**Swapping side chains on a nanobody: a worked example**

The target is a DUF551 domain-containing protein from Morganellaceae; the sequence shown may be one domain of it.

Target sequence: MQGANWVKCSEKNPERVKFILFYAGGETHAGWMLEEGCGFYSIKISKWFDYSDVTYWCDLPLPPTPEGE

The binder is a nanobody of 120 residues.

Starting design: DVQLVESGGGLVQAGGSLGLSCAASGTTDNILAVGWYRQAPGKQREMVATSPRGGPDKYADSAKGRFTISRDNAKNTVYLQMNSLKPEDTAVYYCNYVRIVSPTRAADYWGQGTQVTVSS

A model of the two together, with the target as the first chain:
Amino acid sequence: MQGANWVKCSEKNPERVKFILFYAGGETHAGWMLEEGCGFYSIKISKWFDYSDVTYWCDLPLPPTPEGE
Amino acid sequence: DVQLVESGGGLVQAGGSLGLSCAASGTTDNILAVGWYRQAPGKQREMVATSPRGGPDKYADSAKGRFTISRDNAKNTVYLQMNSLKPEDTAVYYCNYVRIVSPTRAADYWGQGTQVTVSS
């Protein structure tokens, strides 16, 4: 589940409430960012990482089928 | 499928207090966060307070120590208590729910807003 275009959080934040991959705690996670104050929510572990604990994020590649209905 | 209705706004003098309510109806399961945002004329909407699932409540610097977010899950209602109001708090206040709707999708829900006007 790793995307091709990893972005440093110091350079650009992901869109609010967009499904993304992010790197935290030595692992790749999938989930969402709300605001910097909320941080990033990981589906895998069902908890938040502080914004400062996340170094990189990327969009997921879209499949050929329409998932964003 | 989630409808949010804010109430409690109005005109108040600086130093005063207001309590806002946001009643939610429809499908209100699997909520990732609830929050209050505001938008003053000519400005972008900004976070005021948010209550993320499983984490501590968060506040914008401008609201810390003056505003308190709270919830009544039995009534599907979220509140914002605003104290020590300042003219710069004048804005339309919106409540927000973020609901996980599938393993890879969350949905953003917004109310119609309630006007808060703080006179000097």

Residues are numbered sequentially along each chain shown, not by an antibody scheme. Every structure and every outcome here is computed, not measured, and whether any of these designs really binds is unknown.

In the starting model, the nanobody sits over a patch of the target that mixes aromatic, greasy and charged residues. Tyr41 and Trp48 lie in strands, while Arg16, Val17, Phe19, Trp32, Leu34, Glu35, Gly37 and Cys38 lie in loops. All three of the binder's variable loops (CDR1, CDR2 and CDR3) reach this patch, helped by a few framework residues. Each trial below changes the working design, which is the best one so far. Try to answer each question before reading on.

1. Quick question: does swapping Leu32 to Phe, Thr50 to Ser and Asp108 to Glu, all together, make the binder bind the target better? No, it is predicted to bind worse, and the working design stays as it was. In CDR1, Phe32 covers the same target residues as Leu32 did: Trp32, Tyr41 and Trp48. In CDR3, Glu108 keeps the salt bridge to the target's Arg16 and also touches Val17. In CDR2, Thr50 rests on Cys38, whereas the smaller Ser50 makes only slight contact with Cys38 and Leu34. Elsewhere, the binder's Arg53 loses its hydrogen bond to Tyr41, and its Asn96 loses one to Arg16. Those losses may explain the decline, but with three swaps made at once, none can be singled out.

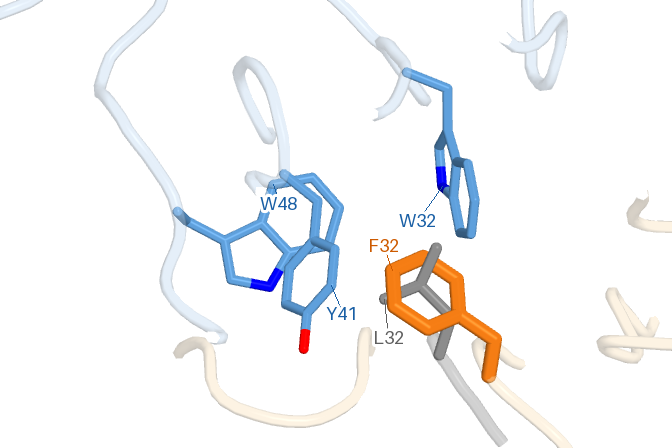
Leu32 to Phe, with the old side chain in gray, the new one in orange and the target's Trp32, Tyr41 and Trp48 in blue. Each close-up shows one of several predicted models, with close polar atoms joined by dashes; the description keeps to bonds found in a majority of the models.

2. Is the interaction with the target likely to be reinforced by Lys58 to Arg, in CDR2? No, the prediction leaves it about as it is, so Lys58 stays. The lysine side chain hydrogen-bonds to the backbone of the target's Gly37 and packs against Gly37 and Cys38. Arginine keeps the hydrogen bond and the contact with Gly37, loses Cys38, and gains a salt bridge with Asp50. Both side chains are long and positively charged, which probably makes this close to an even trade.

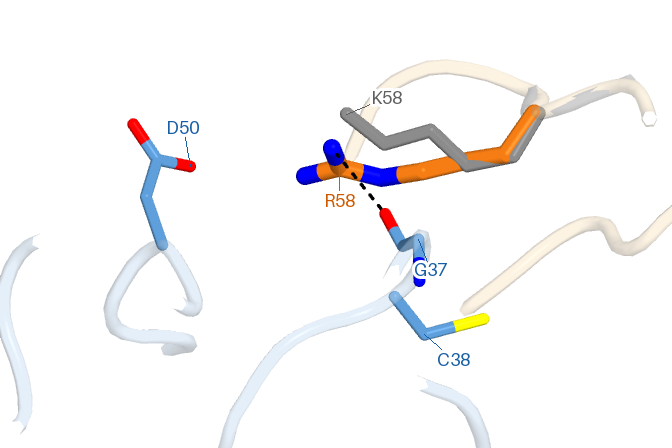
Lys58 to Arg, with the target's Gly37, Cys38 and Asp50.

3. Working through the panel, what is your view: does Val98 to Glu, in CDR3, make the binder stick better to the target? No, it makes predicted binding far worse, and Val98 is kept. Valine packs on the target's Val17 and Leu34, two greasy side chains. With glutamate, the model no longer settles on a reliable placement, so its contacts can't be read. A likely reason is that a negative charge is a poor partner for a nonpolar surface.

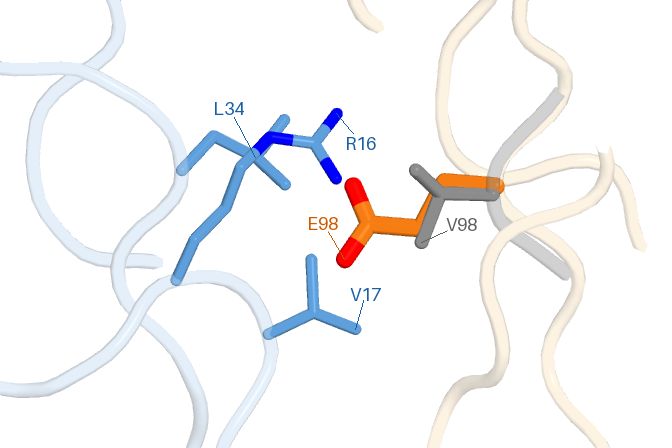
Val98 to Glu, the variant laid onto the earlier design's pose, with the target's Arg16, Val17 and Leu34.

4. Which direction does the affinity for the target move with Thr104 to Ser, in CDR3? Nowhere, by the prediction; it stays about where it was, and the working design keeps Thr104. Threonine packs on the target's Phe19, and so does serine. The two side chains are both small and polar, which fits the lack of change.

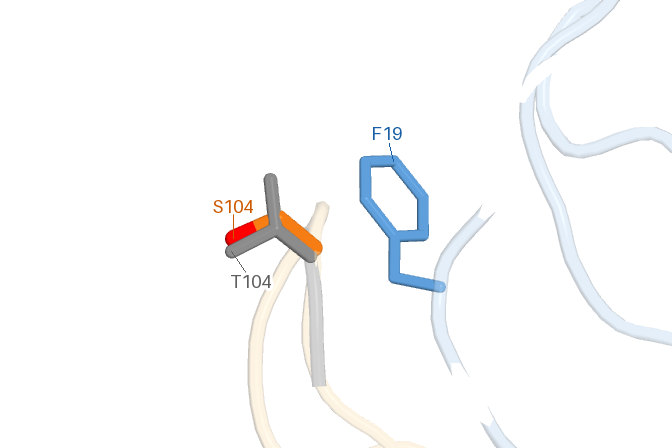
Thr104 to Ser, with the target's Phe19.

5. If Asp29 to Ser, in CDR1, were adopted, would it be worth keeping for binding purposes? Not especially; predicted binding barely changes, and Asp29 remains. Neither the aspartate nor the serine makes a steady contact with the target. The swap removes a negative charge, but apparently at a place too far from the target for that to matter much.

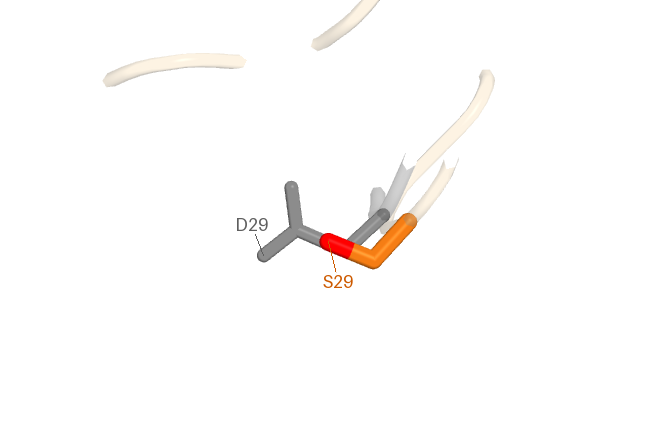
Asp29 to Ser, where no target residue is close enough to be drawn.

6. Does Thr104 to Glu, a second swap at this CDR3 position, make the binder bind the target better? No, predicted binding stays about the same, and Thr104 is kept again. Glutamate is longer than threonine and carries a charge, yet it still packs on the target's Phe19. Since serine and glutamate both leave the prediction level, this spot seems undemanding, at least toward polar side chains.

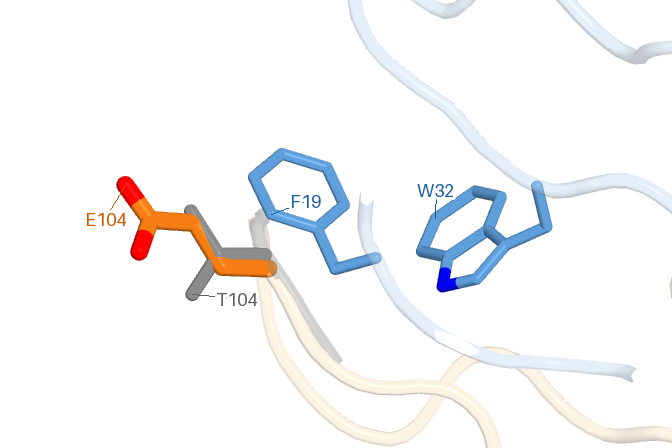
Thr104 to Glu, with the target's Phe19 and Trp32.

7. Is the interaction likely to be strengthened by Val98 to Leu, back at the CDR3 position tried with glutamate? No, it is likely left as is, according to the prediction, and Val98 stays. Leucine still packs on the target's Val17 but gives up Leu34. Around it, the binder's Thr50 picks up Leu34, Lys58 gains a salt bridge with Asp50, and Leu32 loses its packing on Trp48. Valine and leucine are both nonpolar, which may be why this swap is tolerated where the charged one is not.

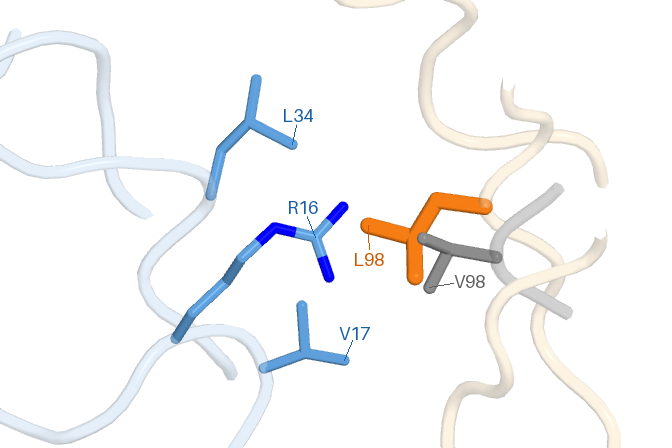
Val98 to Leu, with the target's Arg16, Val17 and Leu34.

8. What would you say here: does Gly55 to Ser, in CDR2, make the binder stick better to the target? Yes, it improves predicted binding, and Ser55 joins the working design. The direct contacts say little about why, because serine grazes the target's Trp48 just as lightly as glycine does. Nearby, the binder's Arg53 now packs on Tyr41 as well as hydrogen-bonding to it, while Lys58 loses its packing on Cys38. The gain is therefore only partly accounted for.

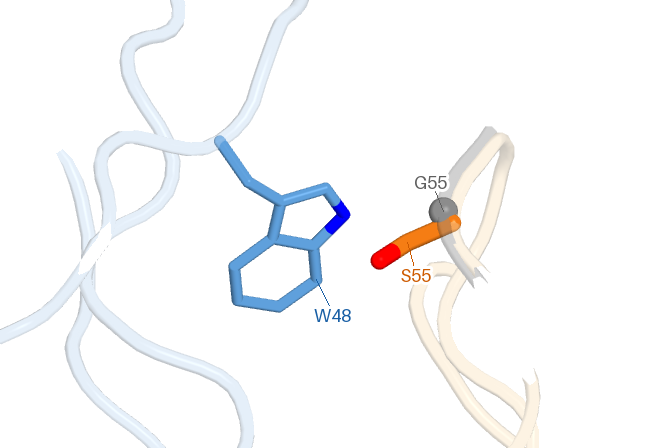
Gly55 to Ser, with the target's Trp48.

9. Which way does the affinity move with Arg105 to Pro, in CDR3? Downward, in the prediction, so Arg105 stays. This may surprise you, because arginine hardly meets the target's Trp32, while proline packs on Phe19, Trp32 and Ile43. The binder's Leu32, Ala33 and Thr50 also gain contacts, with Trp32 or Leu34. Against that, Leu32 loses Trp48, and Arg53 loses both its hydrogen bond to Tyr41 and its packing there. Perhaps the losses in the other loops outweigh the local gain; a longer list of contacts doesn't guarantee a better prediction.

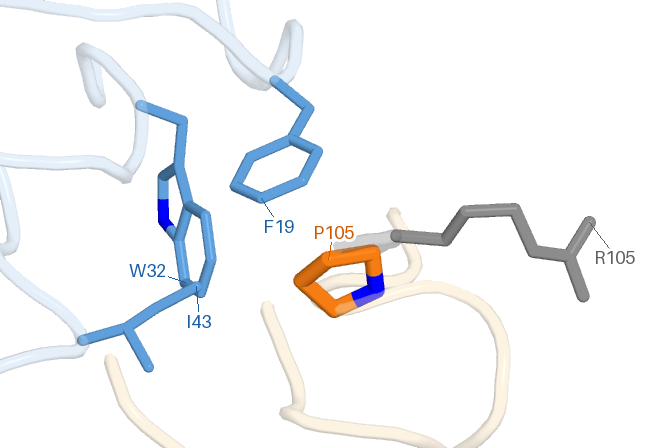
Arg105 to Pro, with the target's Phe19, Trp32 and Ile43.

10. If Ala33 to Val, Pro52 to Phe and Arg53 to Tyr were adopted together, would they be worth keeping? No, predicted binding declines sharply, and all three are dropped. In CDR1, Val33 packs on the target's Leu34 and Trp48, where alanine scarcely touched Leu34. In CDR2, Phe52 adds Leu34 and Cys38 to proline's contact with Trp48. Tyr53, however, has no steady contact at all, whereas Arg53 engaged both Tyr41 and Trp48. Lys58 gains contacts with Cys38 and Asp50, and Leu32 loses Trp48. Losing the anchor at position 53 may contribute, but the trial cannot separate the three swaps.

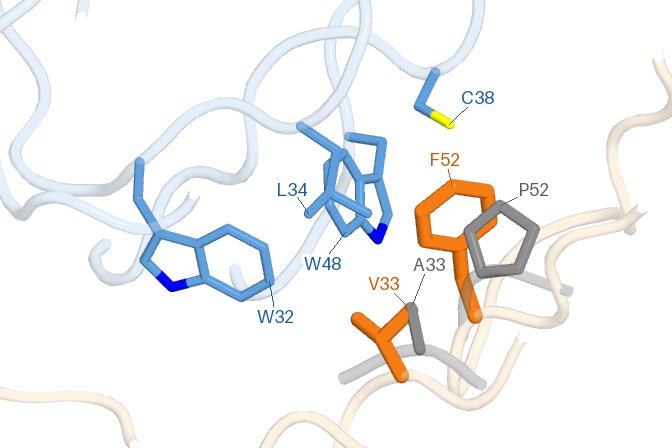
Pro52 to Phe and Ala33 to Val, with the target's Trp32, Leu34, Cys38 and Trp48.

11. Does Pro52 to Arg, this time alone, make the binder bind the target better? Yes, predicted binding goes up, and Arg52 is carried forward. Proline only packs on the target's Trp48. Arginine keeps that contact, packs on Cys38, hydrogen-bonds to the backbone of Cys38 and forms a salt bridge with Asp50. The binder's Leu32, Ala33 and Met47 each gain a contact too, although Arg53 loses its hydrogen bond to Tyr41. The likeliest reason is opposite charge: a positive side chain now meets the target's negative Asp50.

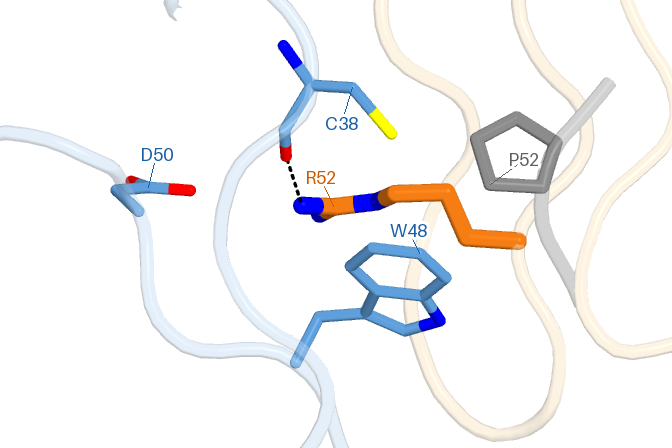
Pro52 to Arg, with the target's Cys38, Trp48 and Asp50.

12. Is the interaction likely to be reinforced by Ala106 to Ser, in CDR3? No, it is likely undermined, with predicted binding far worse, and Ala106 is kept. Alanine packs on the target's Trp32. With serine, the model gives no placement that can be trusted, so there are no new contacts to compare. Serine's added polarity may suit this aromatic neighbor poorly, but that hardly explains so large a drop from so small a swap.

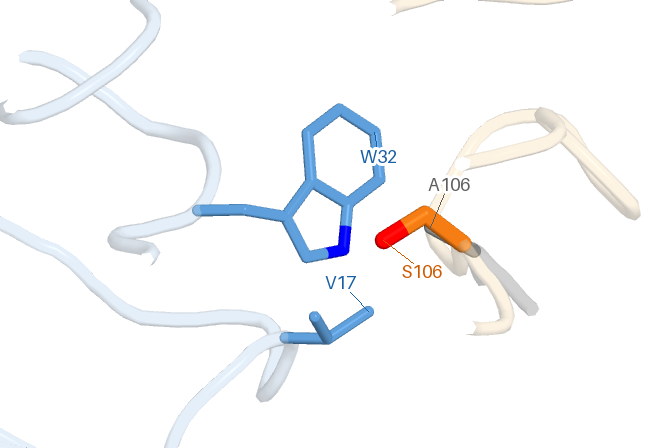
Ala106 to Ser, the variant laid onto the earlier design's pose, with the target's Val17 and Trp32.

13. Your view again, please: does Leu32 to Glu, in CDR1, make the binder stick better to the target? No, it makes predicted binding worse, and Leu32 stays. Glutamate still packs on the target's Tyr41 and Trp48, and even hydrogen-bonds to Trp48, but it gives up Trp32. In the framework, Tyr37 loses its hydrogen bond to Glu35, Met47 exchanges Glu35 and Gly37 for Cys38, and Arg45 comes near the target's like-charged Arg16. A charged side chain probably fits this aromatic cluster less well than a greasy one.

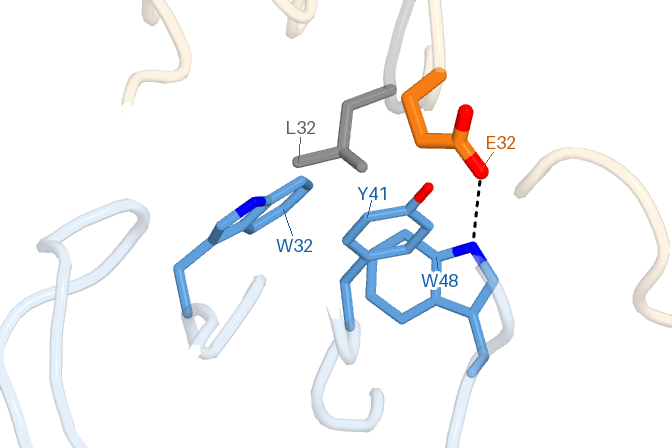
Leu32 to Glu, with the target's Trp32, Tyr41 and Trp48.

14. Which direction does the affinity move with Arg53 to Val, Gly54 to Asn and Ile100 to Arg, made together? Upward, in the prediction, and all three enter the working design. In CDR2, Val53 keeps the packing on the target's Tyr41 but loses a backbone hydrogen bond to Trp48. Next to it, Asn54 hydrogen-bonds to the backbone of Ser46 and packs on Lys47, which glycine barely reached. In CDR3, Arg100 keeps isoleucine's contact with Trp32 and adds Ile43. Leu32 swaps its packing on Trp48 for a backbone hydrogen bond to it. The new contacts of Asn54 and Arg100 plausibly help, but the credit belongs to the group.

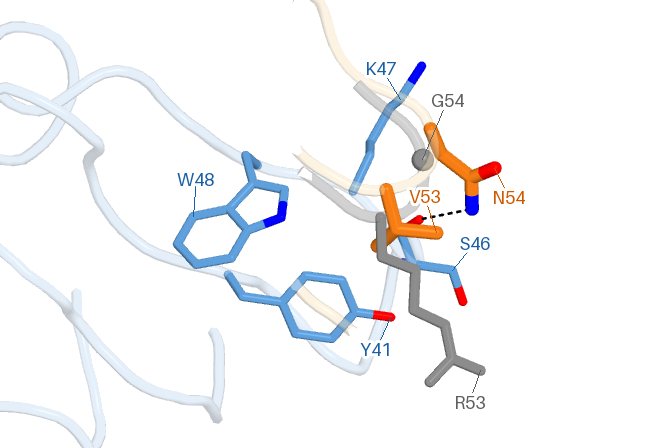
Arg53 to Val and Gly54 to Asn, with the target's Tyr41, Ser46, Lys47 and Trp48.

15. If Ser55 to Ala, in CDR2, were adopted, would it be worth keeping? No, predicted binding declines with it, and Ser55 remains. In the current working design, the serine side chain hydrogen-bonds to the backbone of the target's Trp48 and packs on that residue. Alanine keeps the packing but cannot make the hydrogen bond, which is the likely cost.

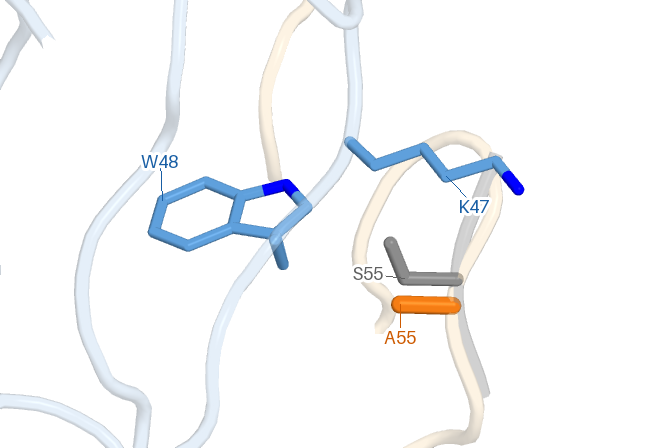
Ser55 to Ala, with the target's Lys47 and Trp48.

16. Does the set Val53 to Thr, Val98 to Gln and Thr104 to Met make the binder bind the target better? No, it is predicted to bind far worse, and none of the three is kept. Before the swaps, Val53 packs on the target's Tyr41, Val98 on Val17 and Leu34, and Thr104 on Phe19. Afterward, none of the new side chains can be placed with confidence. Polar glutamine against the greasy pair is a reasonable suspect, given how glutamate fared there, but the trial doesn't isolate it.

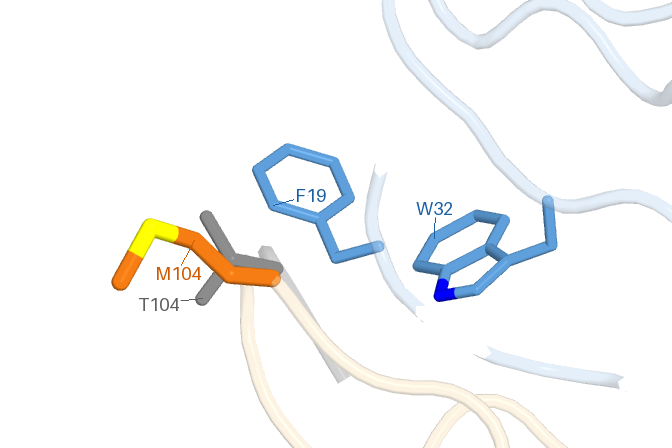
Thr104 to Met, the variant laid onto the earlier design's pose, with the target's Phe19 and Trp32.

17. Is the interaction likely to be reinforced by Ala33 to Phe, in CDR1? No, it is likely undermined; the prediction is worse, and Ala33 stays. Alanine packs on the target's Trp48, and phenylalanine reaches Leu34 and Cys38 as well. In exchange, Met47 loses Glu35, while Thr50 and Arg52 both lose Cys38. The larger ring probably crowds its neighbors on the binder out of their own contacts.

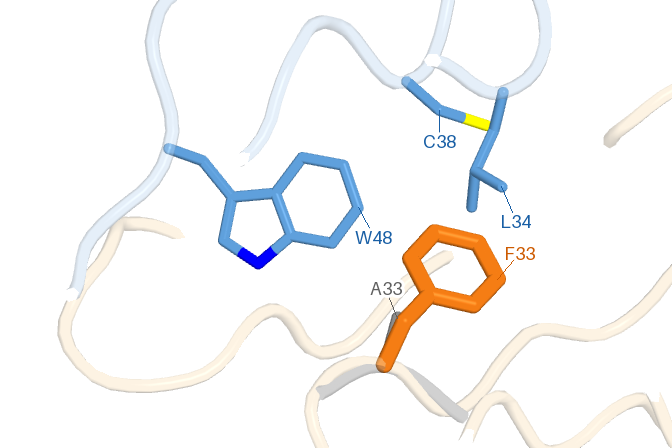
Ala33 to Phe, with the target's Leu34, Cys38 and Trp48.

The best design overall is the one reached in trial 14. It differs from the start by Arg52, Val53, Asn54, Ser55 and Arg100, and it is predicted to bind far better than the starting design.

Final design: DVQLVESGGGLVQAGGSLGLSCAASGTTDNILAVGWYRQAPGKQREMVATSRVNSPDKYADSAKGRFTISRDNAKNTVYLQMNSLKPEDTAVYYCNYVRRVSPTRAADYWGQGTQVTVSS

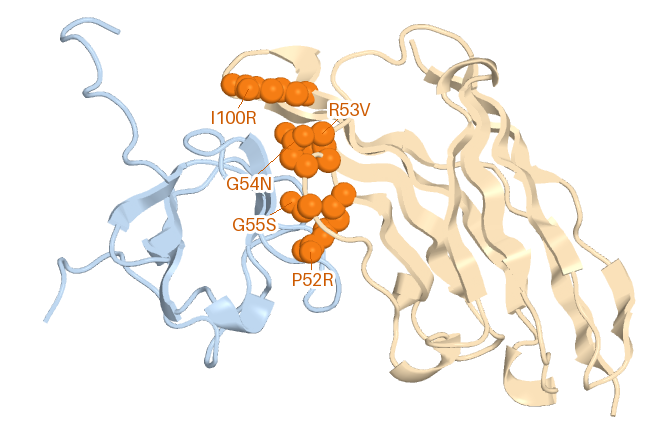
The whole final complex, with the target in pale blue, the binder in pale orange and the side chains that differ from the start as orange spheres.

What does this target want from a binder? The predictions favor a CDR2 that mixes charge and polarity. Position 52 does best with a long, positive side chain that can reach Asp50 and Cys38. Position 55 favors serine: gaining it helps, and trimming it to alanine hurts. Asn54, Val53 and Arg100 look useful, but they were only tested together.

The greasy and aromatic parts of the site ask for something different. Position 98 needs a nonpolar side chain against Val17 and Leu34; valine and leucine do about equally well, and glutamate is best avoided. Position 32 favors leucine over glutamate beside the aromatic residues. Small alanines look best at 33, where phenylalanine costs binding in the model, and at 106, where even serine does. Arg105 is better left alone than replaced by proline.

Some positions are forgiving. Lysine and arginine are nearly interchangeable at 58, position 104 accepts serine or glutamate, and position 29 seems to lie outside the interface. Asp108 holds a salt bridge with Arg16 that is worth preserving, though its own contribution was never isolated. Above all, judge a swap by what its neighbors lose as well as by what it gains.